Nanobody substitutions at a helix and strand surface of RelE

A tryptophan on a helix, with an isoleucine from another helix nearby, marked the site we will look at today. The target was RelE from Hydrogenothermaceae, the mRNA-cleaving toxin of the RelBE toxin-antitoxin system, and the binder was a nanobody. Everything I say about structure and binding comes from computed predictions, and none of it was measured.

The target sequence: MEIEYSQHFWEQLKERVKSSPVELTIEIIEDTIKNPDFIVEDRKPCREGRVKKIQGRCLKVVVEKEFNKLKVITIFWDRTLRRRGLCK

The starting nanobody: QVQLQESGGGLVQAGGSLRLSCAASGRTDSLYAMGWFRQAPGKEREFVATVFVFLNNTVYADFVKGRFTLSRDNAKNMVYLQMNSLKPEDTAVYYCGAGDIGSSINFRKEADYWGQGTQVTVSS

The two are predicted to dock like this:
């Protein structure tokens, strides 16, 4: 499975690091993609949110599954999952 | 457009050290990463190391482990690859590569911009 990072992902990452509650690294992002704690559905059926619990928060990386590749679309700290108590 | 210029290659004995430099010029403000790949004769080009511009976070290939250090001079758009404890199997052409924020690529396999390459030869 080949992994591609979209333009939108890099733009979002650049903004998220400015005020991130936890230091973000490429290793954390890759671990979230490859070894998520859980997966949530996305509005688009070819996409899913891969979630990692980090220091009481949920890092979500949205990926789009394509034939023989995974396209990384965006990244953010999901506050809805946290309010629901799913990030502990 | 971004231009990359490598320097610092050469011949060194096994166990020795070498420092590669890569200078980026042009529209460098759109780069998310700068790094190094290498290609030995008859082999595919392989990832060595990259640093992520706005993360200041470096990733190394597994074979590098402790022997090479990638560093970045943000003010000059320069990256340096310090190579220590060199082995004959490190002999290759080393290419500087850079990733553009506006592109979709796998940064471990591809780059949007490439330098011409610099030869590193490690003799036994």
């Amino acid at each position: 499975m080949e992994i591609e990072y979209s333009q939108h992902f890099w733009e979002q990452l650049k903004e998220r690091v400015k005020s991130s509650p936890v230091e973000l690294t490429i290793e954390i992002i890759e671990d979230t993609i490859k070894n998520p704690d859980f997966i949530v559905e996305d509005r688009k059926p070819c996409r899913e949110g891969r979630v990692k619990k980090i220091q009481g928060r949920c890092l979500k990386v949205v990926v789009e599954k394509e034939f023989n590749k995974l396209k990384v679309i965006t990244i953010f700290w999901d506050r809805t999952l946290r309010r629901r108590g799913l990030c502990k | 457009q971004v231009q990359l210029q490598e320097s610092g290659g050469g011949l060194v004995q096994a166990g020795g050290s070498l420092r590669l430099s890569c200078a980026a010029s042009g529209r460098t403000d759109s780069l998310y990463a700068m790094g190094w790949f290498r290609q030995a004769p008859g082999k595919e080009r392989e990832f060595v190391a990259t640093v992520f511009v706005f993360l200041n976070n470096t990733v190394y290939a597994d074979f590098v482990k402790g022997r090479f250090t990638l560093s970045r001079d943000n003010a000059k758009n320069m990256v340096y690859l310090q190579m220590n404890s060199l082995k004959p199997e490190d002999t290759a052409v080393y290419y500087c590569g850079a990733g553009d924020i506006g592109s979709s690529i796998n940064f471990r396999k591809e780059a949007d911009y490439w330098g011409q390459g610099t030869q590193v030869t490690v003799s036994s």

Numbering runs sequentially along each chain, without an antibody scheme. That tryptophan was the target's Trp10, and the binder's Tyr32, Phe52, Ile101 and Phe107 all rested against it. The binder's CDR2 loop covered target Leu24 through Glu27, while CDR3 reached the strand spanning Glu2 to Tyr5 and the helical Glu30. A script chose the substitutions, and each variant was compared with the parent sequence, meaning the best design up to that point.

(1) In this model, Ile105Thr appeared to leave the binder better at binding the target. This CDR3 position lost its backbone hydrogen bond with target Tyr5, and the smaller, polar threonine only grazed that residue. Binder Val59 also slipped off target Ile26, and binder Phe107 off Tyr5 and Trp10. The contacts therefore did not explain the gain, but Thr105 entered the parent sequence.

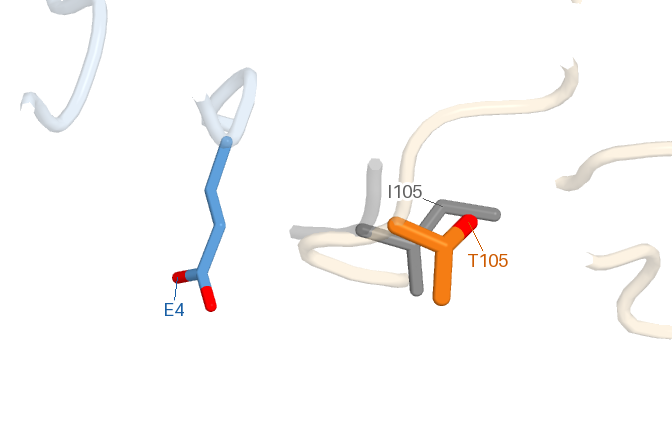
Ile105Thr beside target Glu4, with the old side chain in gray, the new one in orange and the target's residues in blue. These views use one predicted model apiece and draw its polar contacts as dashes; a bond that most other predictions lack is treated as absent in the text.

(2) Predicted engagement of the target by the Asn57Tyr and Thr105Ser variant waned sharply. In CDR2, Asn57 had hydrogen-bonded to target Glu27 and the backbone of Ile26. Tyrosine packed along Thr25 to Glu27 and kept the Glu27 bond, but lost the backbone one. Ser105 made no lasting contact. The missing backbone bond may have mattered, though neither substitution was tested alone, and both were dropped.

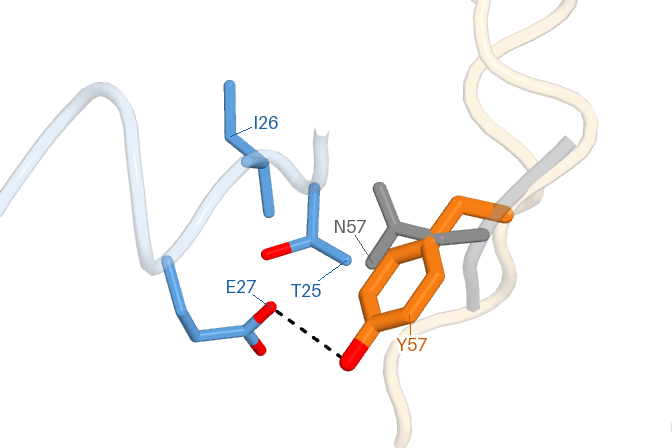
Asn57Tyr beside target Thr25, Ile26 and Glu27.

(3) The Val53Ile change helped predicted binding. Neither side chain at this CDR2 position held a steady contact with the target. The extra carbon might have improved packing within the binder, but the interface offered no explanation. Ile53 was carried forward.

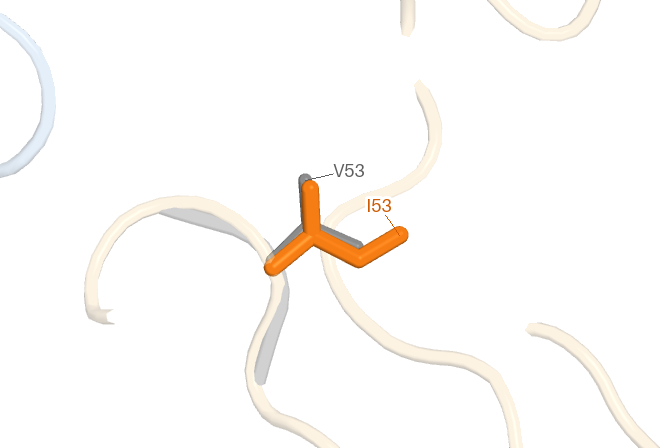
Val53Ile, with no target residue near enough to be drawn.

(4) According to the prediction, Phe52Leu with Asn57Gln made the binder better at holding the target. Leu52 gave up target Trp10 but stayed on Ile26. Glutamine, a longer amide than asparagine, preserved the hydrogen bonds to Glu27 and the Ile26 backbone while also packing against Ile26. Elsewhere, binder Thr105 formed the backbone bond with Tyr5, Phe107 gained contact with Ile26, and Leu55 left Thr25. The credit could not be divided, and both substitutions joined the parent sequence.

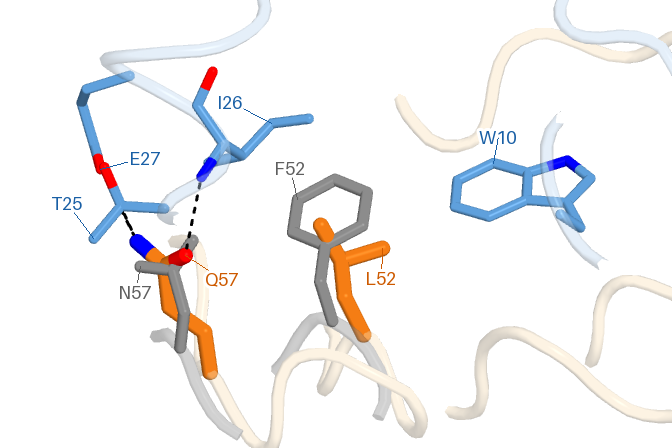
Asn57Gln and Phe52Leu with target Trp10, Thr25, Ile26 and Glu27.

(5) Ile101Trp appeared in the model to leave the binder worse at binding the target. In CDR3, Ile101 had lain against target Gln7 and Trp10, and tryptophan touched both of these plus Glu11. So a wider contact was no guarantee of improvement, perhaps because the bulky indole fitted awkwardly against the helix. Ile101 stayed.

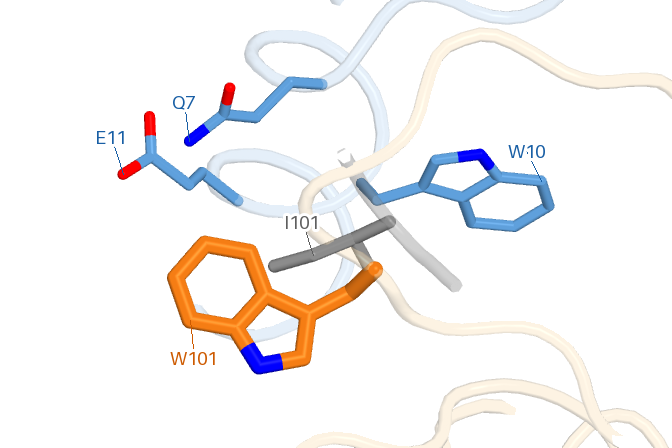
Ile101Trp near target Gln7, Trp10 and Glu11.

(6) Computed engagement of the target by the Arg108Thr variant waned. The long, positive arginine in CDR3 had formed a salt bridge with target Glu30, whereas the short, neutral threonine found no stable partner. The backbone bond between binder Thr105 and target Tyr5 went too, suggesting that the salt bridge helped position the loop. The parent sequence kept Arg108.

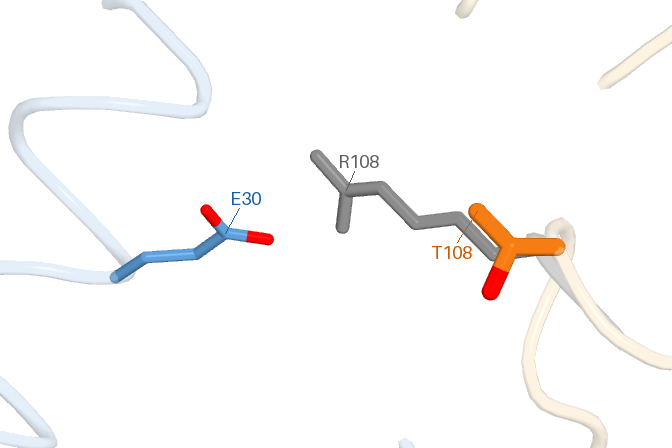
Arg108Thr opposite target Glu30.

(7) The Ser104Pro change was about neutral for predicted binding. This CDR3 serine had only brushed target Glu4, Tyr5, Ser6 and Lys71, while proline settled against Glu4. The loop seemed to accept the rigid ring without profiting from it, and proline was not adopted.

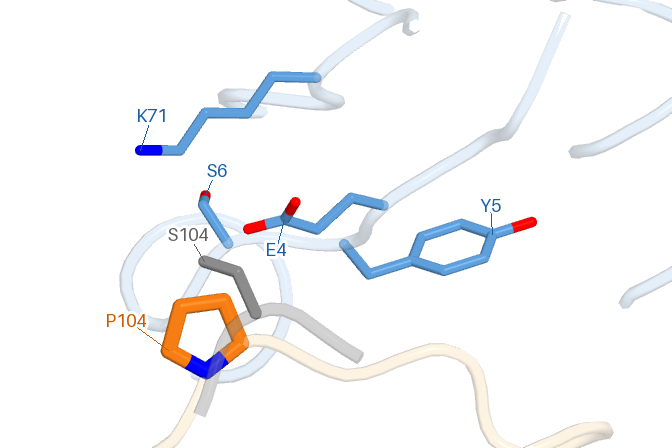
Ser104Pro among target Glu4, Tyr5, Ser6 and Lys71.

(8) According to the prediction, Lys109Asn made the binder no better or worse at holding the target. The CDR3 lysine had formed a salt bridge with target Glu2, and asparagine lost touch with the target. Compare that with Arg108 next door: a charge pair can contribute little, perhaps when water solvates the partners just as well. Lys109 remained.

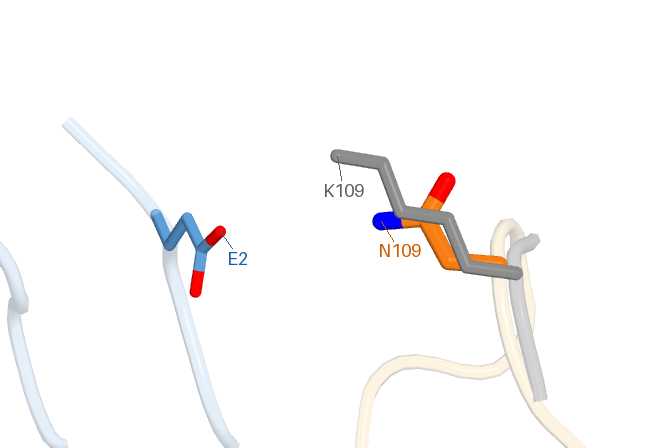
Lys109Asn opposite target Glu2.

(9) In this model, Ile101Thr, Asn106Arg and Arg108Lys together appeared to leave the binder worse at binding the target. Thr101 kept target Trp10 but lost Gln7. Arg106 made a salt bridge with Glu2, where asparagine had only skimmed Ile3, and binder Leu55 picked up Ile29. Lys108, though still positive, did not hold Glu30. That loss echoed Arg108Thr, but could not be separated from the other changes. None was retained.

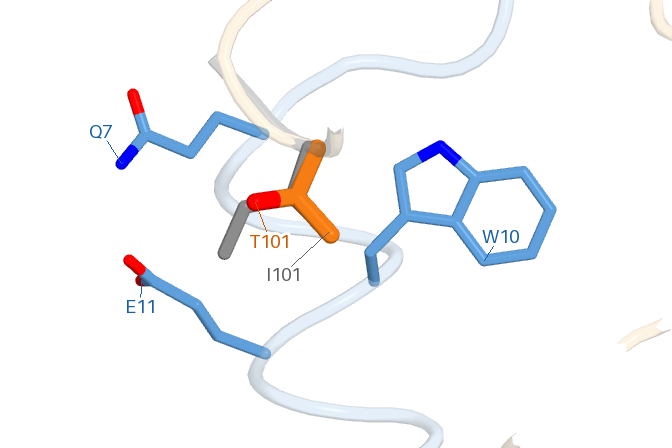
Ile101Thr near target Gln7, Trp10 and Glu11.

(10) Modelled engagement of the target by the Phe54Val, Thr105Ser and Lys109Arg variant persisted essentially unchanged. At position 54 in CDR2, valine traded target Trp10 for Leu13 and stayed against Lys14. Ser105 kept the backbone bond with Tyr5, while Arg109 kept the Glu2 salt bridge and added a hydrogen bond to the Ile3 backbone. These conservative swaps were either tolerated or offset one another, and the parent sequence stood.

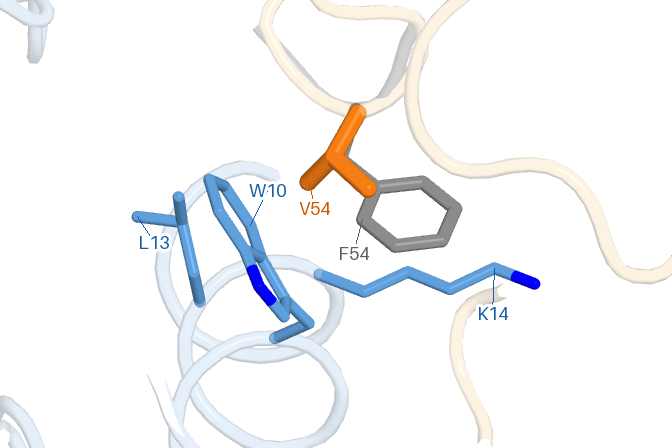
Phe54Val beside target Trp10, Leu13 and Lys14.

(11) The Val59Phe change hurt predicted binding. Valine had sat at the fringe of target Ile26, and the larger ring made only glancing contact with Ile26 and Glu27. Binder Leu55 actually gained packing on Thr25 and Ile29, so the contacts gave no clear reason for the decline. Val59 was kept.

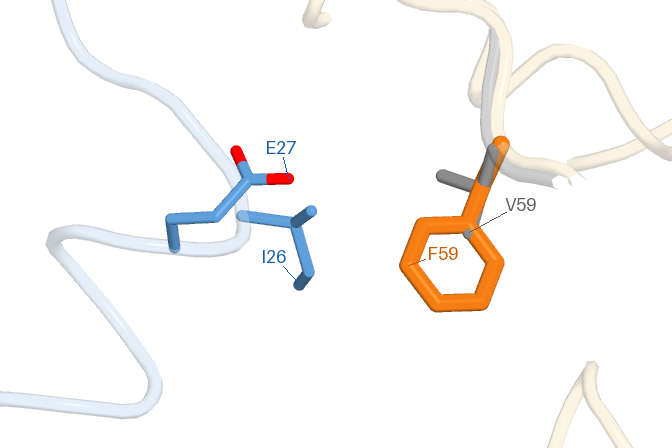
Val59Phe near target Ile26 and Glu27.

(12) According to the prediction, Phe54Glu, Arg108Tyr and Lys109Arg made the binder much worse at holding the target. Glu54 stayed against target Lys14 but lost Trp10, placing a charge on a largely hydrophobic patch. Tyr108 replaced the Glu30 salt bridge with packing and a hydrogen bond, and Arg109 hardly reached Glu2. The charge changes at 54 and 108 were plausible culprits, though the blame could not be apportioned. The variant was discarded.

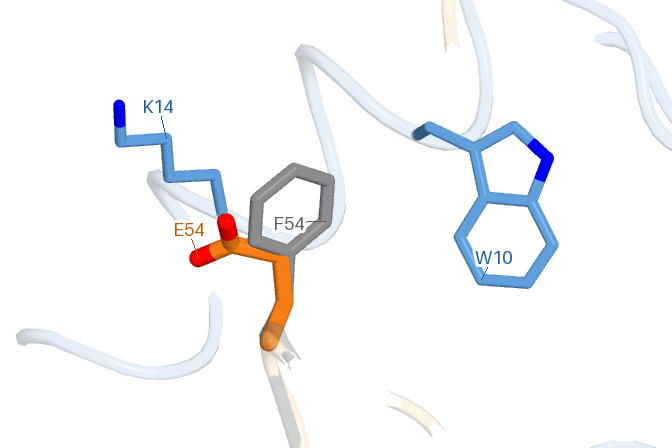
Phe54Glu beside target Trp10 and Lys14.

(13) In this model, Thr58Ala, Ile101Pro and Ala111Leu appeared to leave the binder better at binding the target. Proline packed against target Gln7 and Trp10, as isoleucine had, and binder Leu55 regained Thr25. Positions 58 in CDR2 and 111 in CDR3 had no steady target contact before or after. Proline may have stiffened CDR3 in a useful shape, but its effect was not isolated. All three passed into the parent sequence.

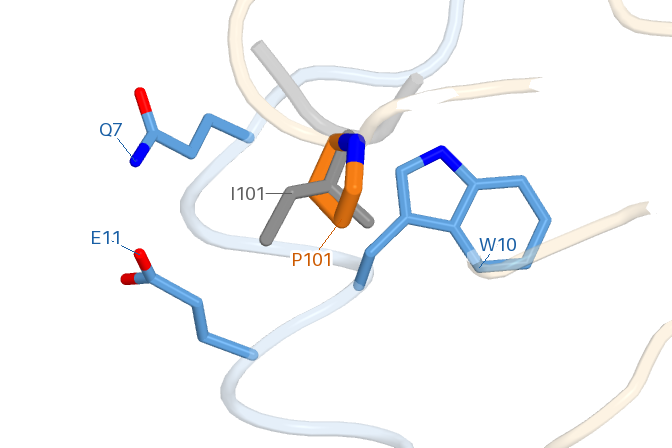
Ile101Pro near target Gln7, Trp10 and Glu11.

(14) Predicted engagement of the target by the Phe107Ser variant waned steeply. This CDR3 phenylalanine had spanned target Tyr5, Trp10 and Ile26, bringing the strand and both helices into one hydrophobic cluster. Serine reached none of them. Since this was a lone substitution, it was good evidence that the ring anchored the modelled interface. Phe107 stayed.

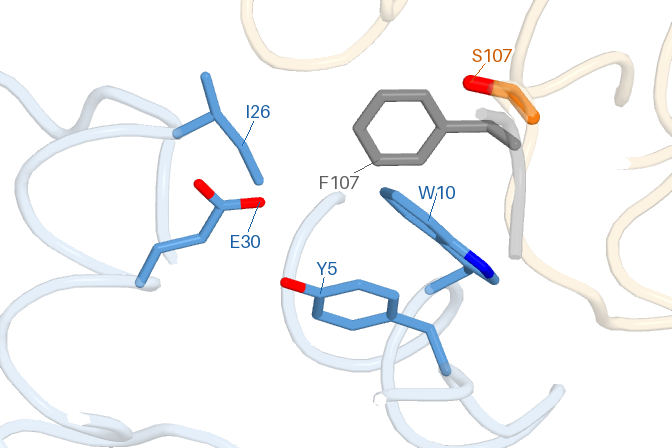
Phe107Ser amid target Tyr5, Trp10, Ile26 and Glu30.

(15) The combined Tyr32Glu, Leu55Tyr and Gln57Pro change badly hurt predicted binding. The model could not place this variant on the target with confidence, so we can reason only from the old contacts. Tyr32 in CDR1 had rested on target Trp10, and Leu55 on Leu13 and Leu24 through Ile26. Gln57 had supplied hydrogen bonds that proline's side chain cannot make. Any of these disruptions might have contributed, and all were rejected.

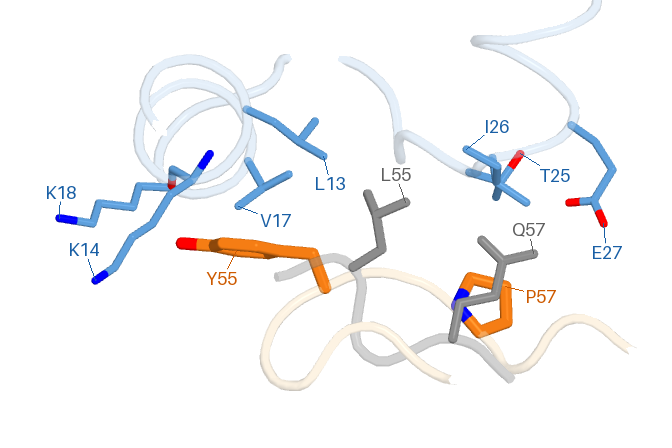
Leu55Tyr and Gln57Pro, laid onto the parent's pose, near target Leu13, Lys14, Thr25, Ile26 and Glu27.

(16) According to the prediction, Gly102Ser with Phe107Gly made the binder far worse at holding the target. Position 102 in CDR3 merely grazed target Gln7 either way, while Gly107 gave up Tyr5, Trp10 and Ile26. Binder Asn106 came to rest on Tyr5, but its hydrogen bond to the Ile3 backbone vanished, as did that of Thr105 to Tyr5. Given Phe107Ser, the missing ring was the likelier cause. Neither substitution was kept.

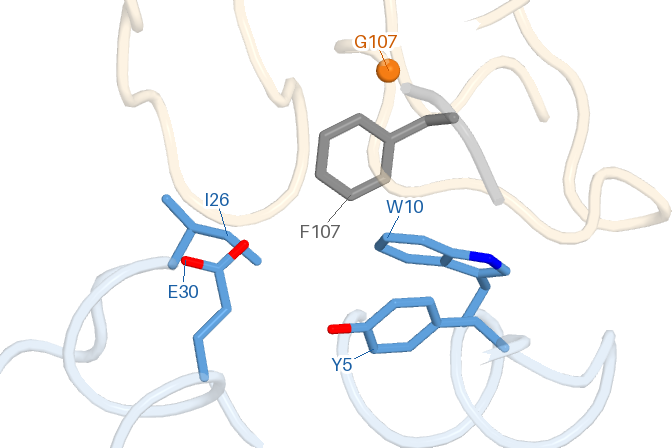
Phe107Gly amid target Tyr5, Trp10, Ile26 and Glu30.

(17) In this model, Ser104Thr appeared to leave the binder no better or worse at binding the target. Serine had lightly touched target Tyr5 and Ser6, whereas threonine, with its added methyl group, packed against Glu4, Ser6 and Lys71. As with proline, closer contact here brought no evident return, and Ser104 remained.

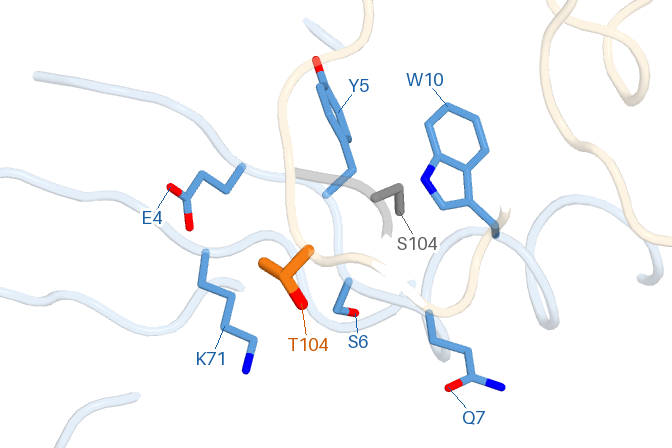
Ser104Thr near target Glu4, Tyr5, Ser6 and Lys71.

(18) Computed engagement of the target by the Tyr32Ala, Phe54Trp and Gly102Tyr variant fell markedly. Ala32 still touched target Trp10, Trp54 still met Trp10 and Lys14, and Tyr102 now packed against Gln7. Binder Asn106 switched its hydrogen bond from the Ile3 backbone to Glu2. So similar a set of partners hardly explained the drop, although alanine covers less surface and the larger rings may have crowded the helix. The parent sequence was unchanged.

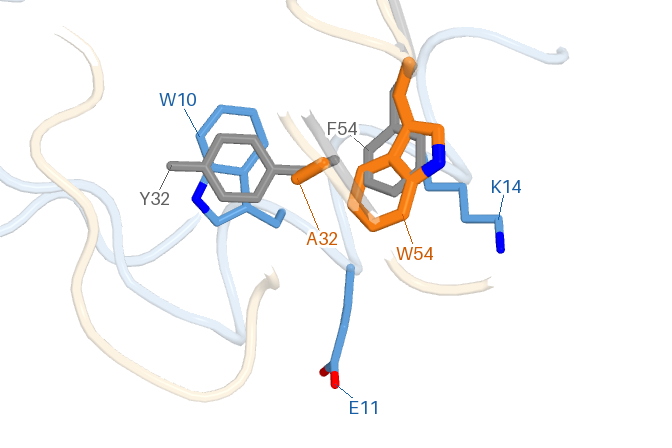
Phe54Trp and Tyr32Ala around target Trp10, Glu11 and Lys14.

(19) The paired Phe107Tyr and Lys109Arg change was roughly neutral for predicted binding. Tyr107 kept an aromatic ring against target Tyr5 and Trp10, losing Ile26 but hydrogen-bonding to Glu30. Arg109 formed salt bridges with Glu4 as well as Glu2, and binder Leu55 left Thr25. Preserving the ring probably explained why tyrosine was tolerated where serine was not. The pair was not carried forward.

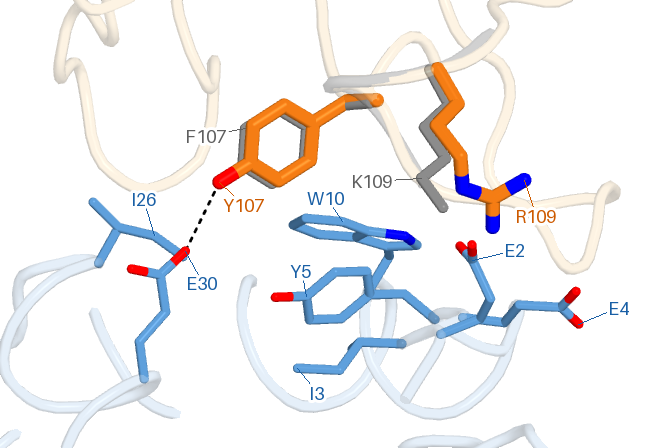
Phe107Tyr and Lys109Arg with target Glu2, Glu4, Tyr5, Trp10, Ile26 and Glu30.

The best design overall was thus variant 13, carrying Phe52Leu, Val53Ile, Asn57Gln, Thr58Ala, Ile101Pro, Ile105Thr and Ala111Leu. It was predicted to bind far better than the starting nanobody, with a confidently modelled interface.

Its sequence: QVQLQESGGGLVQAGGSLRLSCAASGRTDSLYAMGWFRQAPGKEREFVATVLIFLNQAVYADFVKGRFTLSRDNAKNMVYLQMNSLKPEDTAVYYCGAGDPGSSTNFRKELDYWGQGTQVTVSS

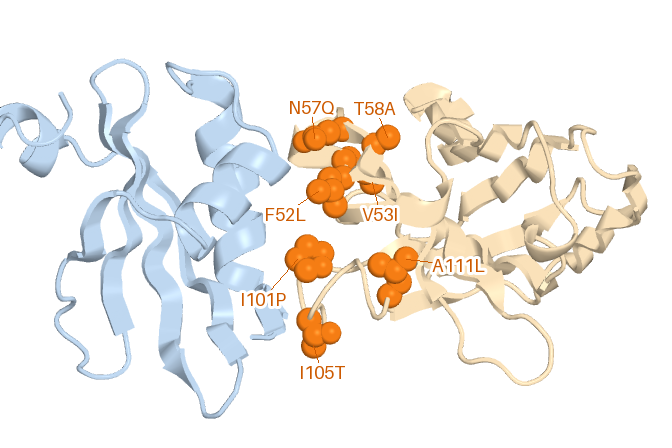
The whole final complex, with the target in pale blue, the binder in pale orange and side chains that differ from the start as orange spheres.

So what did this target want from a binder? Above all, the predictions favored an aromatic ring at binder position 107, against target Tyr5, Trp10 and Ile26, and an arginine at 108 to pair with Glu30. Around them, the best design placed Tyr32, Phe54 and a compact, nonpolar Pro101 on Trp10, and Leu52 and Leu55 on Ile26. An amide at 57 suited Glu27 and the Ile26 backbone, although the evidence for it, as for positions 32, 52, 54 and 55, came from combined substitutions. Thr105 and Asn106 hydrogen-bonded to the backbone of the target's strand, while positions 104 and 109 tolerated change.

The predictions argued against a small residue at 107, against giving up the Glu30 salt bridge, and against bulky rings at 59 or 101. They rewarded keeping the hydrophobic cluster and its neighboring polar bonds intact, and extra contact alone was no reliable guide to a better design.